The target is an AsnC-like helix-turn-helix protein from Hyphomicrobiales, or possibly one domain of it. Its binding site is largely helical, bordered by strands and loops, and mixes hydrophobic side chains with charged ones.

Target sequence: MEFRYHPVRVRETREGTRFRIGRLTAIYSGDAEDVSHLVDRTYDYASPRELRWHLAERFAMPVAAVTLSGL

The starting binder is an antibody Fv: VH: QVQLVQSGAEVKKPGSSVKVSCKASGGTFSDANYSWVRQAPGQGLEYLGYILALFGNTNYNEKFKGRVTITADKSTSTAYMELSSLRSEDTAVYYCARSEVDPRNPRGPFGVWGQGTMVTVSS VL: DVVMTQSPLSLPVTLGQPASISCRSSQSLDPEYGRRYLNWFQQRPGQSPRRLIYKVSNRSSGVPDRFSGSGSGTDFTLKISRVEAEDVGVYYCMQDLNFLATFGQGTKLEIK

Computed backbone of the complex, before any changes:
Amino acid sequence: MEFRYHPVRVRETREGTRFRIGRLTAIYSGDAEDVSHLVDRTYDYASPRELRWHLAERFAMPVAAVTLSGL
Amino acid sequence: QVQLVQSGAEVKKPGSSVKVSCKASGGTFSDANYSWVRQAPGQGLEYLGYILALFGNTNYNEKFKGRVTITADKSTSTAYMELSSLRSEDTAVYYCARSEVDPRNPRGPFGVWGQGTMVTVSS
Amino acid sequence: DVVMTQSPLSLPVTLGQPASISCRSSQSLDPEYGRRYLNWFQQRPGQSPRRLIYKVSNRSSGVPDRFSGSGSGTDFTLKISRVEAEDVGVYYCMQDLNFLATFGQGTKLEIK
């Protein structure tokens, strides 16, 4: 399953680039659905890798089945 | 609070199929995954698989892949598990379980269980 | 497959005494970002399973505080500080790494 996200409040820190989710879209079976309301958009992600793990847990799927694309 | 009510007990012949229903009431059906777990008499718990109601995506225990089909009907707030090519060793109580997906506070798996459905496979 | 091994399989306990159940996994359940994929369930005689503990140490709503979970990596423990008559039943640990759950064999808790 593919997720496309629009990062917001992007900032550089000593540990790397941090961001929040402004918009999140799930792509499945050729359809696109806005699922921004299904995640915590106030959370400061440390990386897309952390986001991938959060989405895997949120939508109850193996992390290997989660594909991310930043916009 | 969410409740899960399962369909009644079934007696089946070897080689046939069974389809067990799990109706959710309370809460939002699409905000969860629905898992199926069985327990043979006097035995432990065995996981079959799940469906995420929102997207309809499924994942199955490899032991049952090819024999198990898990589906969901959003219009009736009901999840289903179908097991085909039944054998006597499939005699068990079949449970559905709900894992709520709360964006503000994820609460871990299998927070709510159905009452169980006895499936007996005998000649 | 992640194999879950419980010990002991039978646990006779005197009322009011503590009880401890071990669970070991064949793989680490501590993936990245502090996630913990170990849960505990109780099944009283004739009833459906009930979740006691999720994510190693979080008690489910309505579970008495005499139940506690701990552990990391491959080694996990459920403790009951003072066993009560209502605690009779079978206890299962369960991992849900990658959301393909496996259960331990169960530990039958009985009152001596």
């Amino acid at each position: 399953m593919e997720f496309r996200y629009h990062p917001v409040r992007v900032r550089e820190t000593r540990e790397g680039t941090r961001f929040r989710i402004g918009r999140l879209t799930a792509i499945y079976s050729g359809d696109a659905e806005d699922v921004s309301h299904l995640v915590d958009r106030t959370y400061d992600y440390a990386s897309p890798r952390e986001l991938r793990w959060h989405l895997a847990e949120r939508f109850a799927m193996p992390v290997a089945a989660v594909t991310l694309s930043g916009l | 609070q969410v409740q899960l009510v399962q369909s009644g007990a079934e007696v089946k012949k070897p080689g046939s199929s069974v389809k067990v229903s799990c109706k959710a009431s309370g809460g939002t059906f699409s905000d969860a995954n629905y898992s199926w777990v069985r327990q043979a008499p006097g035995q432990g718990l065995e996981y079959l698989g799940y469906i995420l109601a929102l997207f309809g995506n499924t994942n199955y225990n490899e032991k049952f892949k090819g024999r198990v089909t898990i589906t969901a009907d959003k219009s009736t707030s009901t999840a289903y598990m179908e097991l085909s090519s039944l054998r006597s060793e499939d005699t068990a109580v079949y449970y559905c379980a709900r894992s709520e997906v709360d964006p503000r506070n994820p609460r871990g798996p299998f927070g709510v269980w159905g009452q169980g459905t006895m499936v007996t496979v005998s000649s | 497959d992640v194999v879950m091994t419980q010990s002991p399989l039978s646990l006779p306990v005197t009322l009011g005494q503590p009880a401890s159940i071990s669970c070991r996994s064949s793989q680490s359940l501590d993936p990245e970002y502090g996630r913990r994929y170990l849960n505990w369930f109780q099944q009283r005689p004739g009833q459906s399973p009930r979740r006691l503990i999720y994510k190693v140490s979080n008690r489910s709503s309505g579970v008495p505080d005499r139940f506690s979970g701990s552990g990391s990596g491959t080694d996990f423990t459920l403790k009951i500080s003072r066993v009560e008559a209502e605690d009779v039943g079978v206890y299962y640990c369960m991992q849900d790494l990658n959301f393909l759950a496996t259960f331990g064999q169960g530990t039958k808790l009985e009152i001596k």

None of these antibodies has been made or assayed, so every structure and outcome is a prediction. Binder residues are marked HC (heavy chain) or LC (light chain) and numbered sequentially along each chain; unmarked residues are the target's. Each trial modifies the best design so far, called the parent sequence, and is compared with it.

Trial 1 changes L to N at HC position 52 and P to D at LC position 31. Predicted affinity decreases. The leucine lies against F59 and the proline against W53. Losing nonpolar contact may be the cost, but the variant cannot be placed reliably enough to tell.

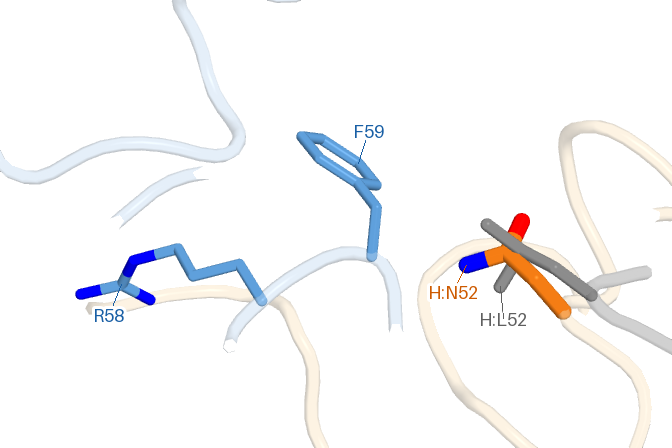
L to N at HC position 52, with the old side chain in gray, the new one in orange, and target R58 and F59 in blue. Each close-up shows one of several predicted models, with close polar atoms joined by dashes; some don't hold up in repeat predictions, and the text doesn't count them.

Trial 2, Y to M at LC position 37 with F to P at LC position 99, is predicted to be neutral. The tyrosine's marginal contact with W53 disappears. The phenylalanine covers A56, E57, A60 and M61, whereas proline only grazes P62. New contacts elsewhere may compensate, and the parent sequence stays.

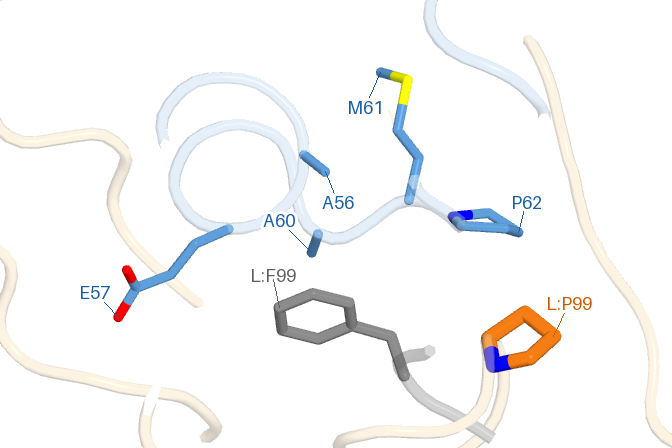
F to P at LC position 99, beside A56, E57, A60, M61 and P62.

In trial 3, Y to M at LC position 33 leaves predicted affinity about the same. The ring rests against R49, E50 and W53, while methionine finds no lasting partner. LC E32 gains contact with W53, perhaps offsetting the loss. The tyrosine stays.

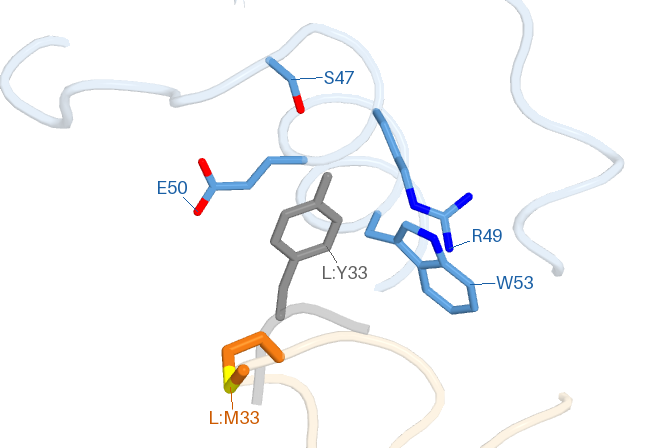
Y to M at LC position 33, with S47, R49, E50 and W53.

Trial 4, N to L at LC position 98, is predicted to be neutral and is not kept. Neither side chain engages the target consistently here, so the added hydrophobic surface seems to go unused.

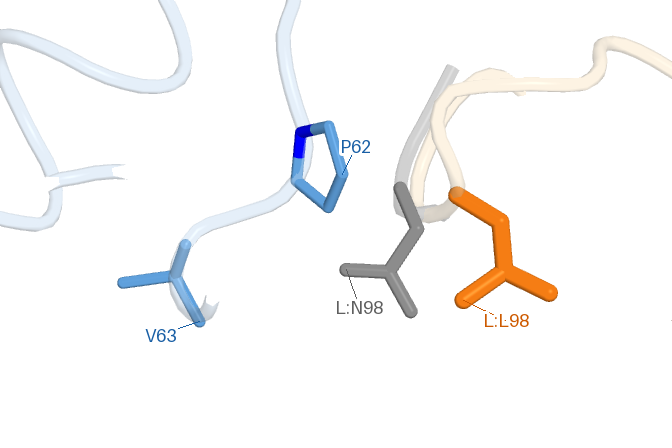
N to L at LC position 98, near P62 and V63.

Trial 5 combines D to G at HC position 102 with F to G at LC position 99. Predicted affinity increases greatly, and both enter the parent sequence. Where the aspartate has no stable contact, HC G102 hydrogen bonds to R58 through its backbone, and HC P106 now meets R58 too. LC G99 gives up the ring's broad contact and just brushes A60 and M61. Glycine's small size and flexibility may let both loops settle better, though this trial cannot divide the credit.

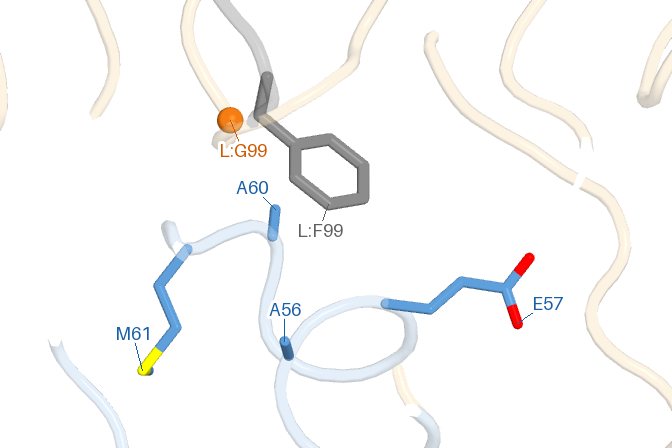
F to G at LC position 99, beside A56, E57, A60 and M61.

Trial 6, E to D at LC position 32, is predicted to impair binding. Both acids form a salt bridge with R49, but the shorter aspartate loses contact with W53, as does LC R35. Reach appears to matter along with charge.

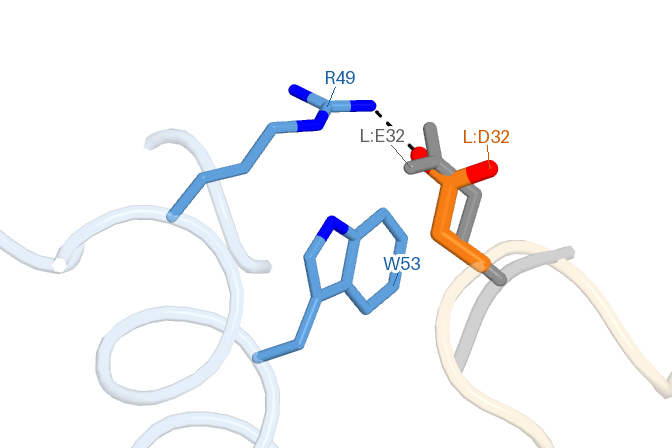
E to D at LC position 32, with R49 and W53.

Trial 7 makes two substitutions, D to E at HC position 31 and P to L at HC position 103, and predicted affinity decreases. The aspartate hydrogen bonds to H37 and touches L38; glutamate only skims them. Leucine retains the backbone hydrogen bond to R58 but loses proline's fit against H37, L38 and V39. Both changes seem to loosen the same patch.

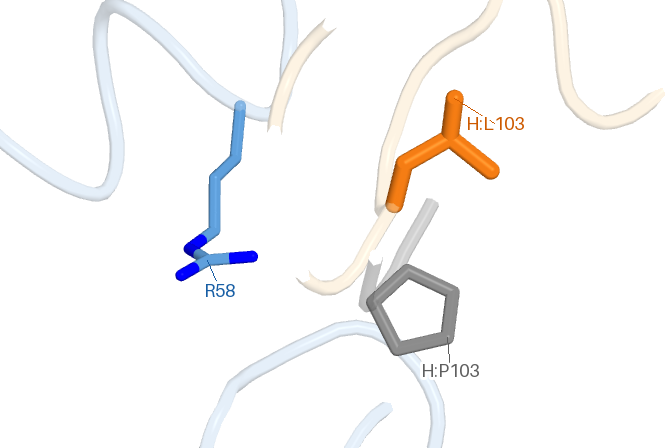
P to L at HC position 103 near R58, with the old binder overlaid on the new pose.

Trial 8 pairs N to M at HC position 57 with P to D at HC position 106. It is predicted to improve binding and becomes the parent sequence. Methionine keeps asparagine's contact with Y28 and extends to M61, while aspartate gives up proline's contact with R58. The added hydrophobic contact is a plausible cause, but neither substitution is tried alone.

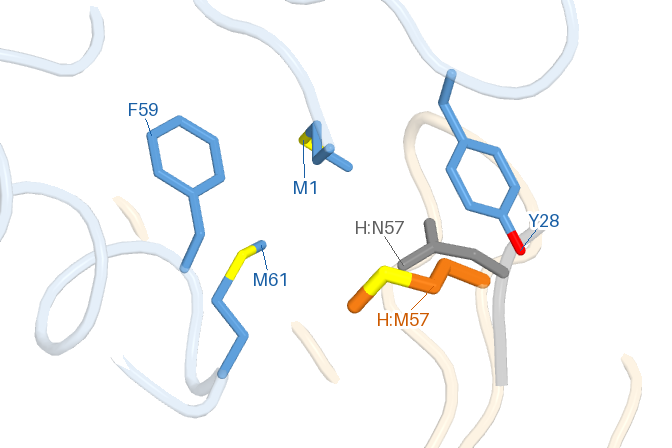
N to M at HC position 57, among M1, Y28, F59 and M61.

With V to D at HC position 101 and G to Y at LC position 99, trial 9 is predicted to be strongly deleterious. Valine nestles among L38, R58 and F59, whereas aspartate hardly reaches R58, and HC P103 loses L38 and V39. A charge probably suits this greasy spot poorly. Tyrosine contacts M61 and P62, but its bulk may add to the harm.

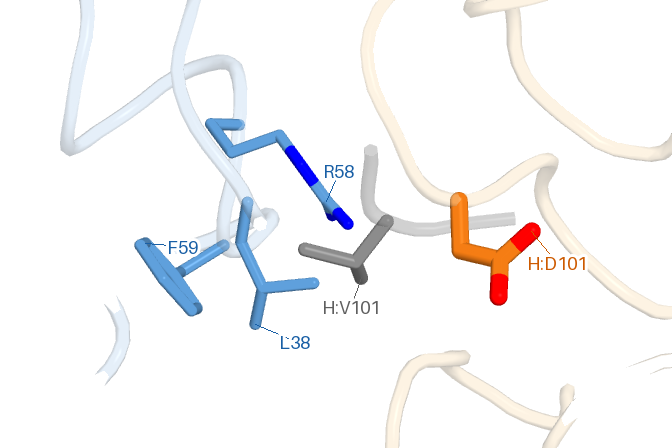
V to D at HC position 101, with L38, R58 and F59.

Trial 10 changes V to W at HC position 101 and E to Y at LC position 32. Predicted affinity decreases. Tryptophan still meets L38 and F59 and hydrogen bonds to the R58 backbone. Tyrosine keeps contact with W53 but cannot form the R49 salt bridge. Either the lost charge pair or the larger rings could be responsible.

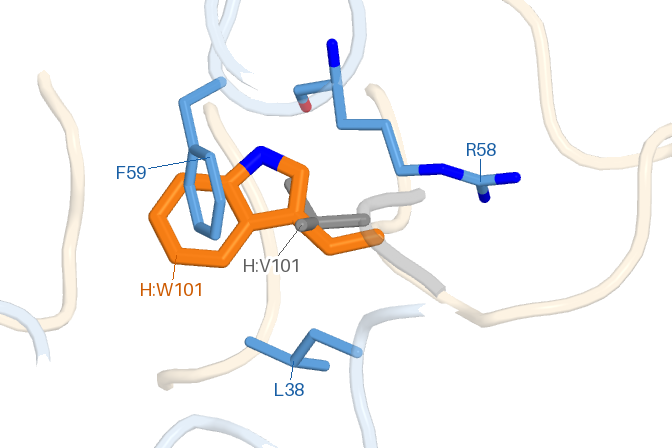
V to W at HC position 101, with L38, R58 and F59.

In trial 11, D to H at HC position 31 and G to V at LC position 99 are together predicted to impair binding. Histidine stays against L38 but drops the hydrogen bond to H37. Valine meets P62 while LC N98 loses it, suggesting that one contact merely displaces another.

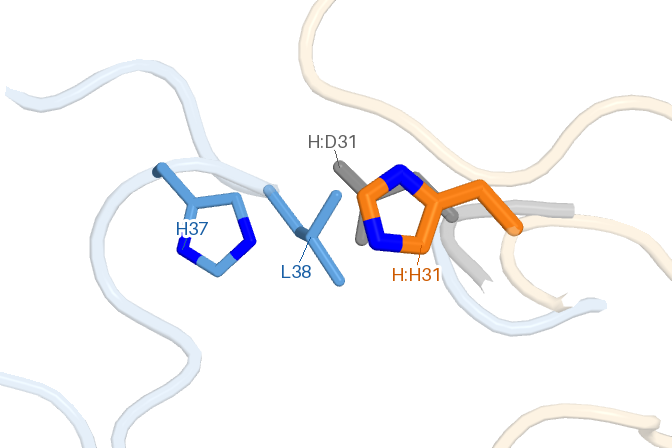
D to H at HC position 31, beside H37 and L38.

Trial 12, P to D at LC position 31 alone, is predicted to be neutral and is not kept. Either residue touches W53. LC R35 loses its W53 contact and E57 salt bridge, while LC Y33 gains a hydrogen bond to the E50 backbone. This points to HC position 52 as the trouble in trial 1, although the parent sequence has since changed.

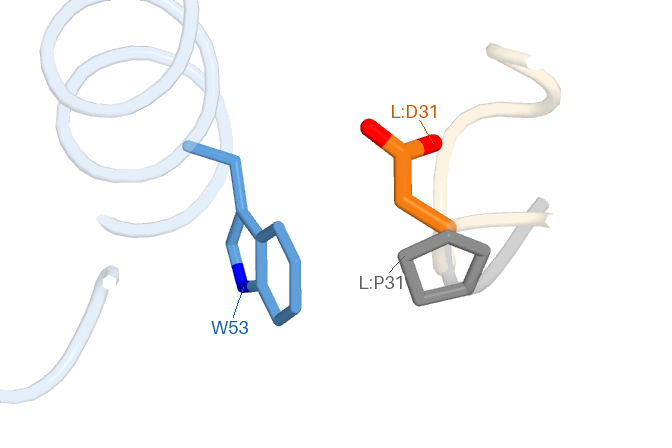
P to D at LC position 31, next to W53.

Trial 13 takes Y to F at LC position 33 and G to F at LC position 99, and predicted affinity decreases sharply. LC F33 preserves the contacts with R49, E50 and W53. LC F99 spreads over E57, A60, M61 and P62, while LC E32 and LC R35 lose W53. The restored bulk is the likelier culprit, perhaps by shifting the light chain.

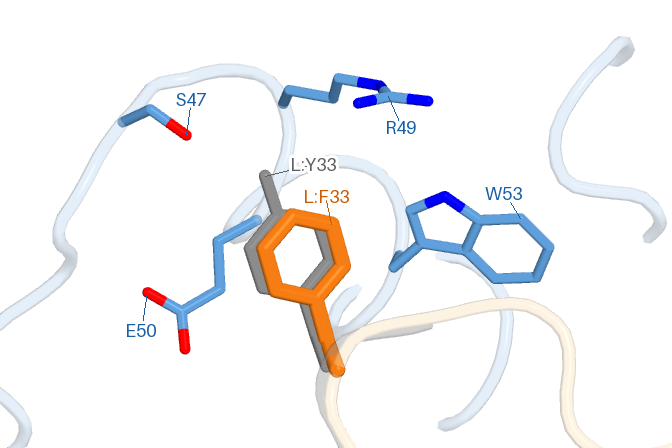
Y to F at LC position 33, with S47, R49, E50 and W53.

Trial 14, P to E at HC position 103 with K to Q at LC position 55, is predicted to be deleterious. Glutamate forms a salt bridge with R58 and touches V39 and D40, but trades proline's nonpolar contact with L38 for a backbone hydrogen bond. Glutamine reduces the E57 salt bridge to a hydrogen bond. The gains may not repay the loss of proline's rigidity or lysine's charge.

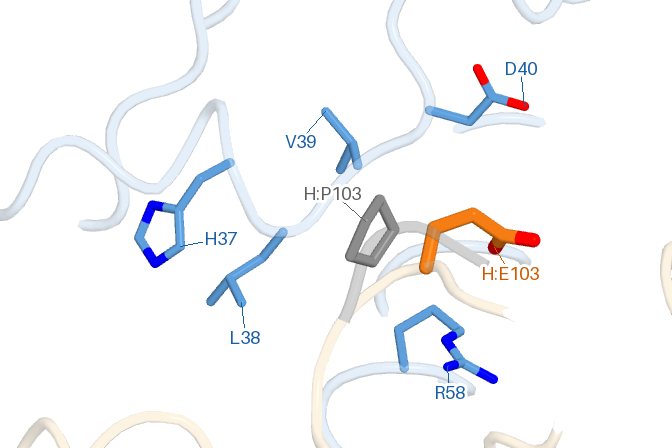
P to E at HC position 103, among H37, L38, V39, D40 and R58.

In trial 15, N to T at HC position 105 leaves predicted affinity essentially unchanged. Asparagine only grazes R58 and threonine makes no persistent contact, so little seems to be lost. The parent sequence stands.

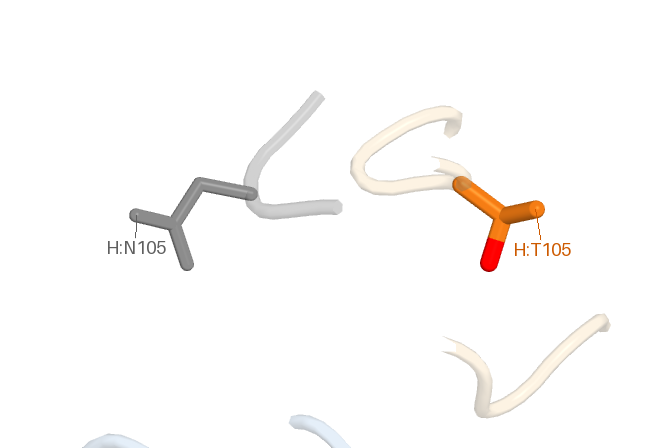
N to T at HC position 105, with the old binder overlaid on the new pose and no target residue close enough to draw.

Trial 16 joins M to W at HC position 57 with G to L at LC position 99 and is predicted to impair binding severely. Tryptophan adds A65 to methionine's partners, Y28 and M61, and leucine presses against A60, M61 and P62. Meanwhile HC P103 loses L38, LC R35 loses W53 and LC N98 loses P62. Extra bulk may spoil the wider fit.

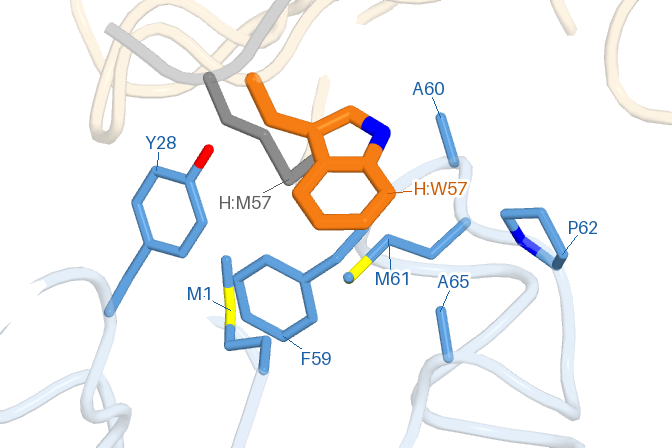
M to W at HC position 57, with target residues including Y28, M61 and A65.

Trial 17, N to D at HC position 105, is predicted to be beneficial and joins the parent sequence. A glancing contact with R58 becomes a salt bridge, and HC P103 gains a backbone-to-backbone hydrogen bond with D40. These apparently outweigh the nearby like charge of E57. Since threonine makes no difference here, the negative charge probably matters.

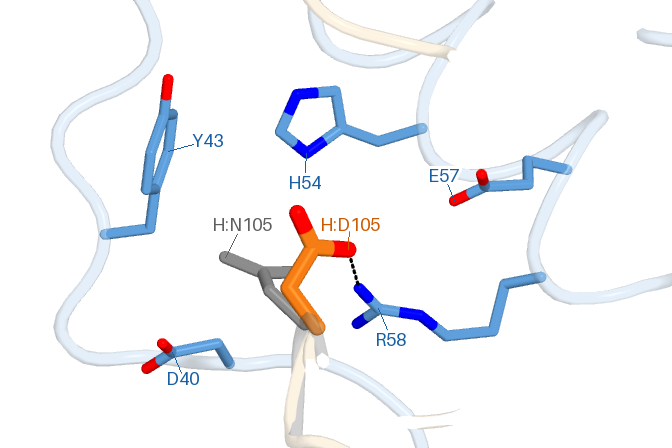
N to D at HC position 105, with D40, Y43, H54, E57 and R58.

Trial 18 changes G to V at LC position 99, and predicted affinity decreases steeply. Valine leans on M61 and P62, but LC N98 loses P62, LC R35 loses W53 and HC P103 loses its bond to D40. This lone substitution suggests that even a modest side chain here disturbs both chains, through crowding or a stiffer backbone.

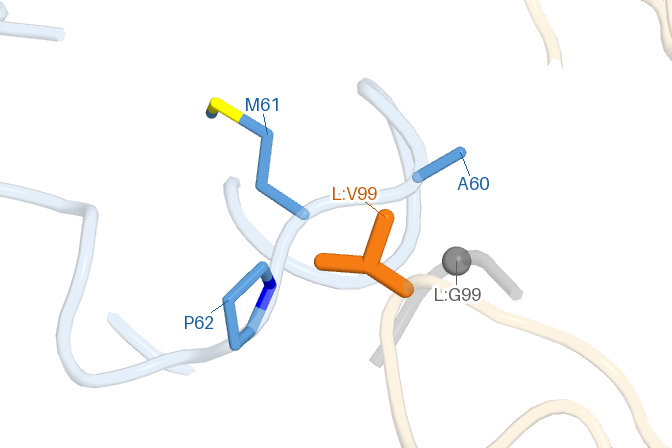
G to V at LC position 99, beside A60, M61 and P62.

The best design overall comes from trial 17, with predicted affinity far above the start and a confidently modelled interface. Its HC carries N to M at position 57, D to G at 102, N to D at 105 and P to D at 106, and its LC carries F to G at position 99.

Final sequence: VH: QVQLVQSGAEVKKPGSSVKVSCKASGGTFSDANYSWVRQAPGQGLEYLGYILALFGMTNYNEKFKGRVTITADKSTSTAYMELSSLRSEDTAVYYCARSEVGPRDDRGPFGVWGQGTMVTVSS VL: DVVMTQSPLSLPVTLGQPASISCRSSQSLDPEYGRRYLNWFQQRPGQSPRRLIYKVSNRSSGVPDRFSGSGSGTDFTLKISRVEAEDVGVYYCMQDLNGLATFGQGTKLEIK

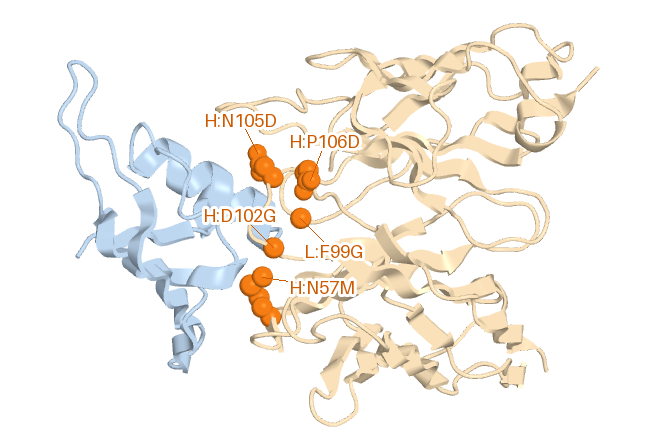
The final complex, with the target in pale blue, the binder in pale orange and side chains that differ from the start as orange spheres.

Against this target, the predictions favor a heavy-chain loop that holds R58 through the backbone of HC G102 and HC P103 and an acid at HC position 105. They favor compact nonpolar residues, HC V101 and HC P103, at the patch formed by L38, V39 and F59, with HC D31 hydrogen bonding to H37. The larger hydrophobic HC F55 and HC M57 cover the area around Y28.

On the light chain, the modelled interface surrounds W53 with LC P31, LC E32, LC Y33 and LC R35, though LC positions 31 and 33 tolerate some change. The predictions favor a long acid at LC position 32 for R49, and positive residues at LC positions 35 and 55 facing E57. Most clearly, they favor glycine at LC position 99. They argue against adding a side chain there, shortening LC E32 and, less certainly, putting a charge at HC position 101.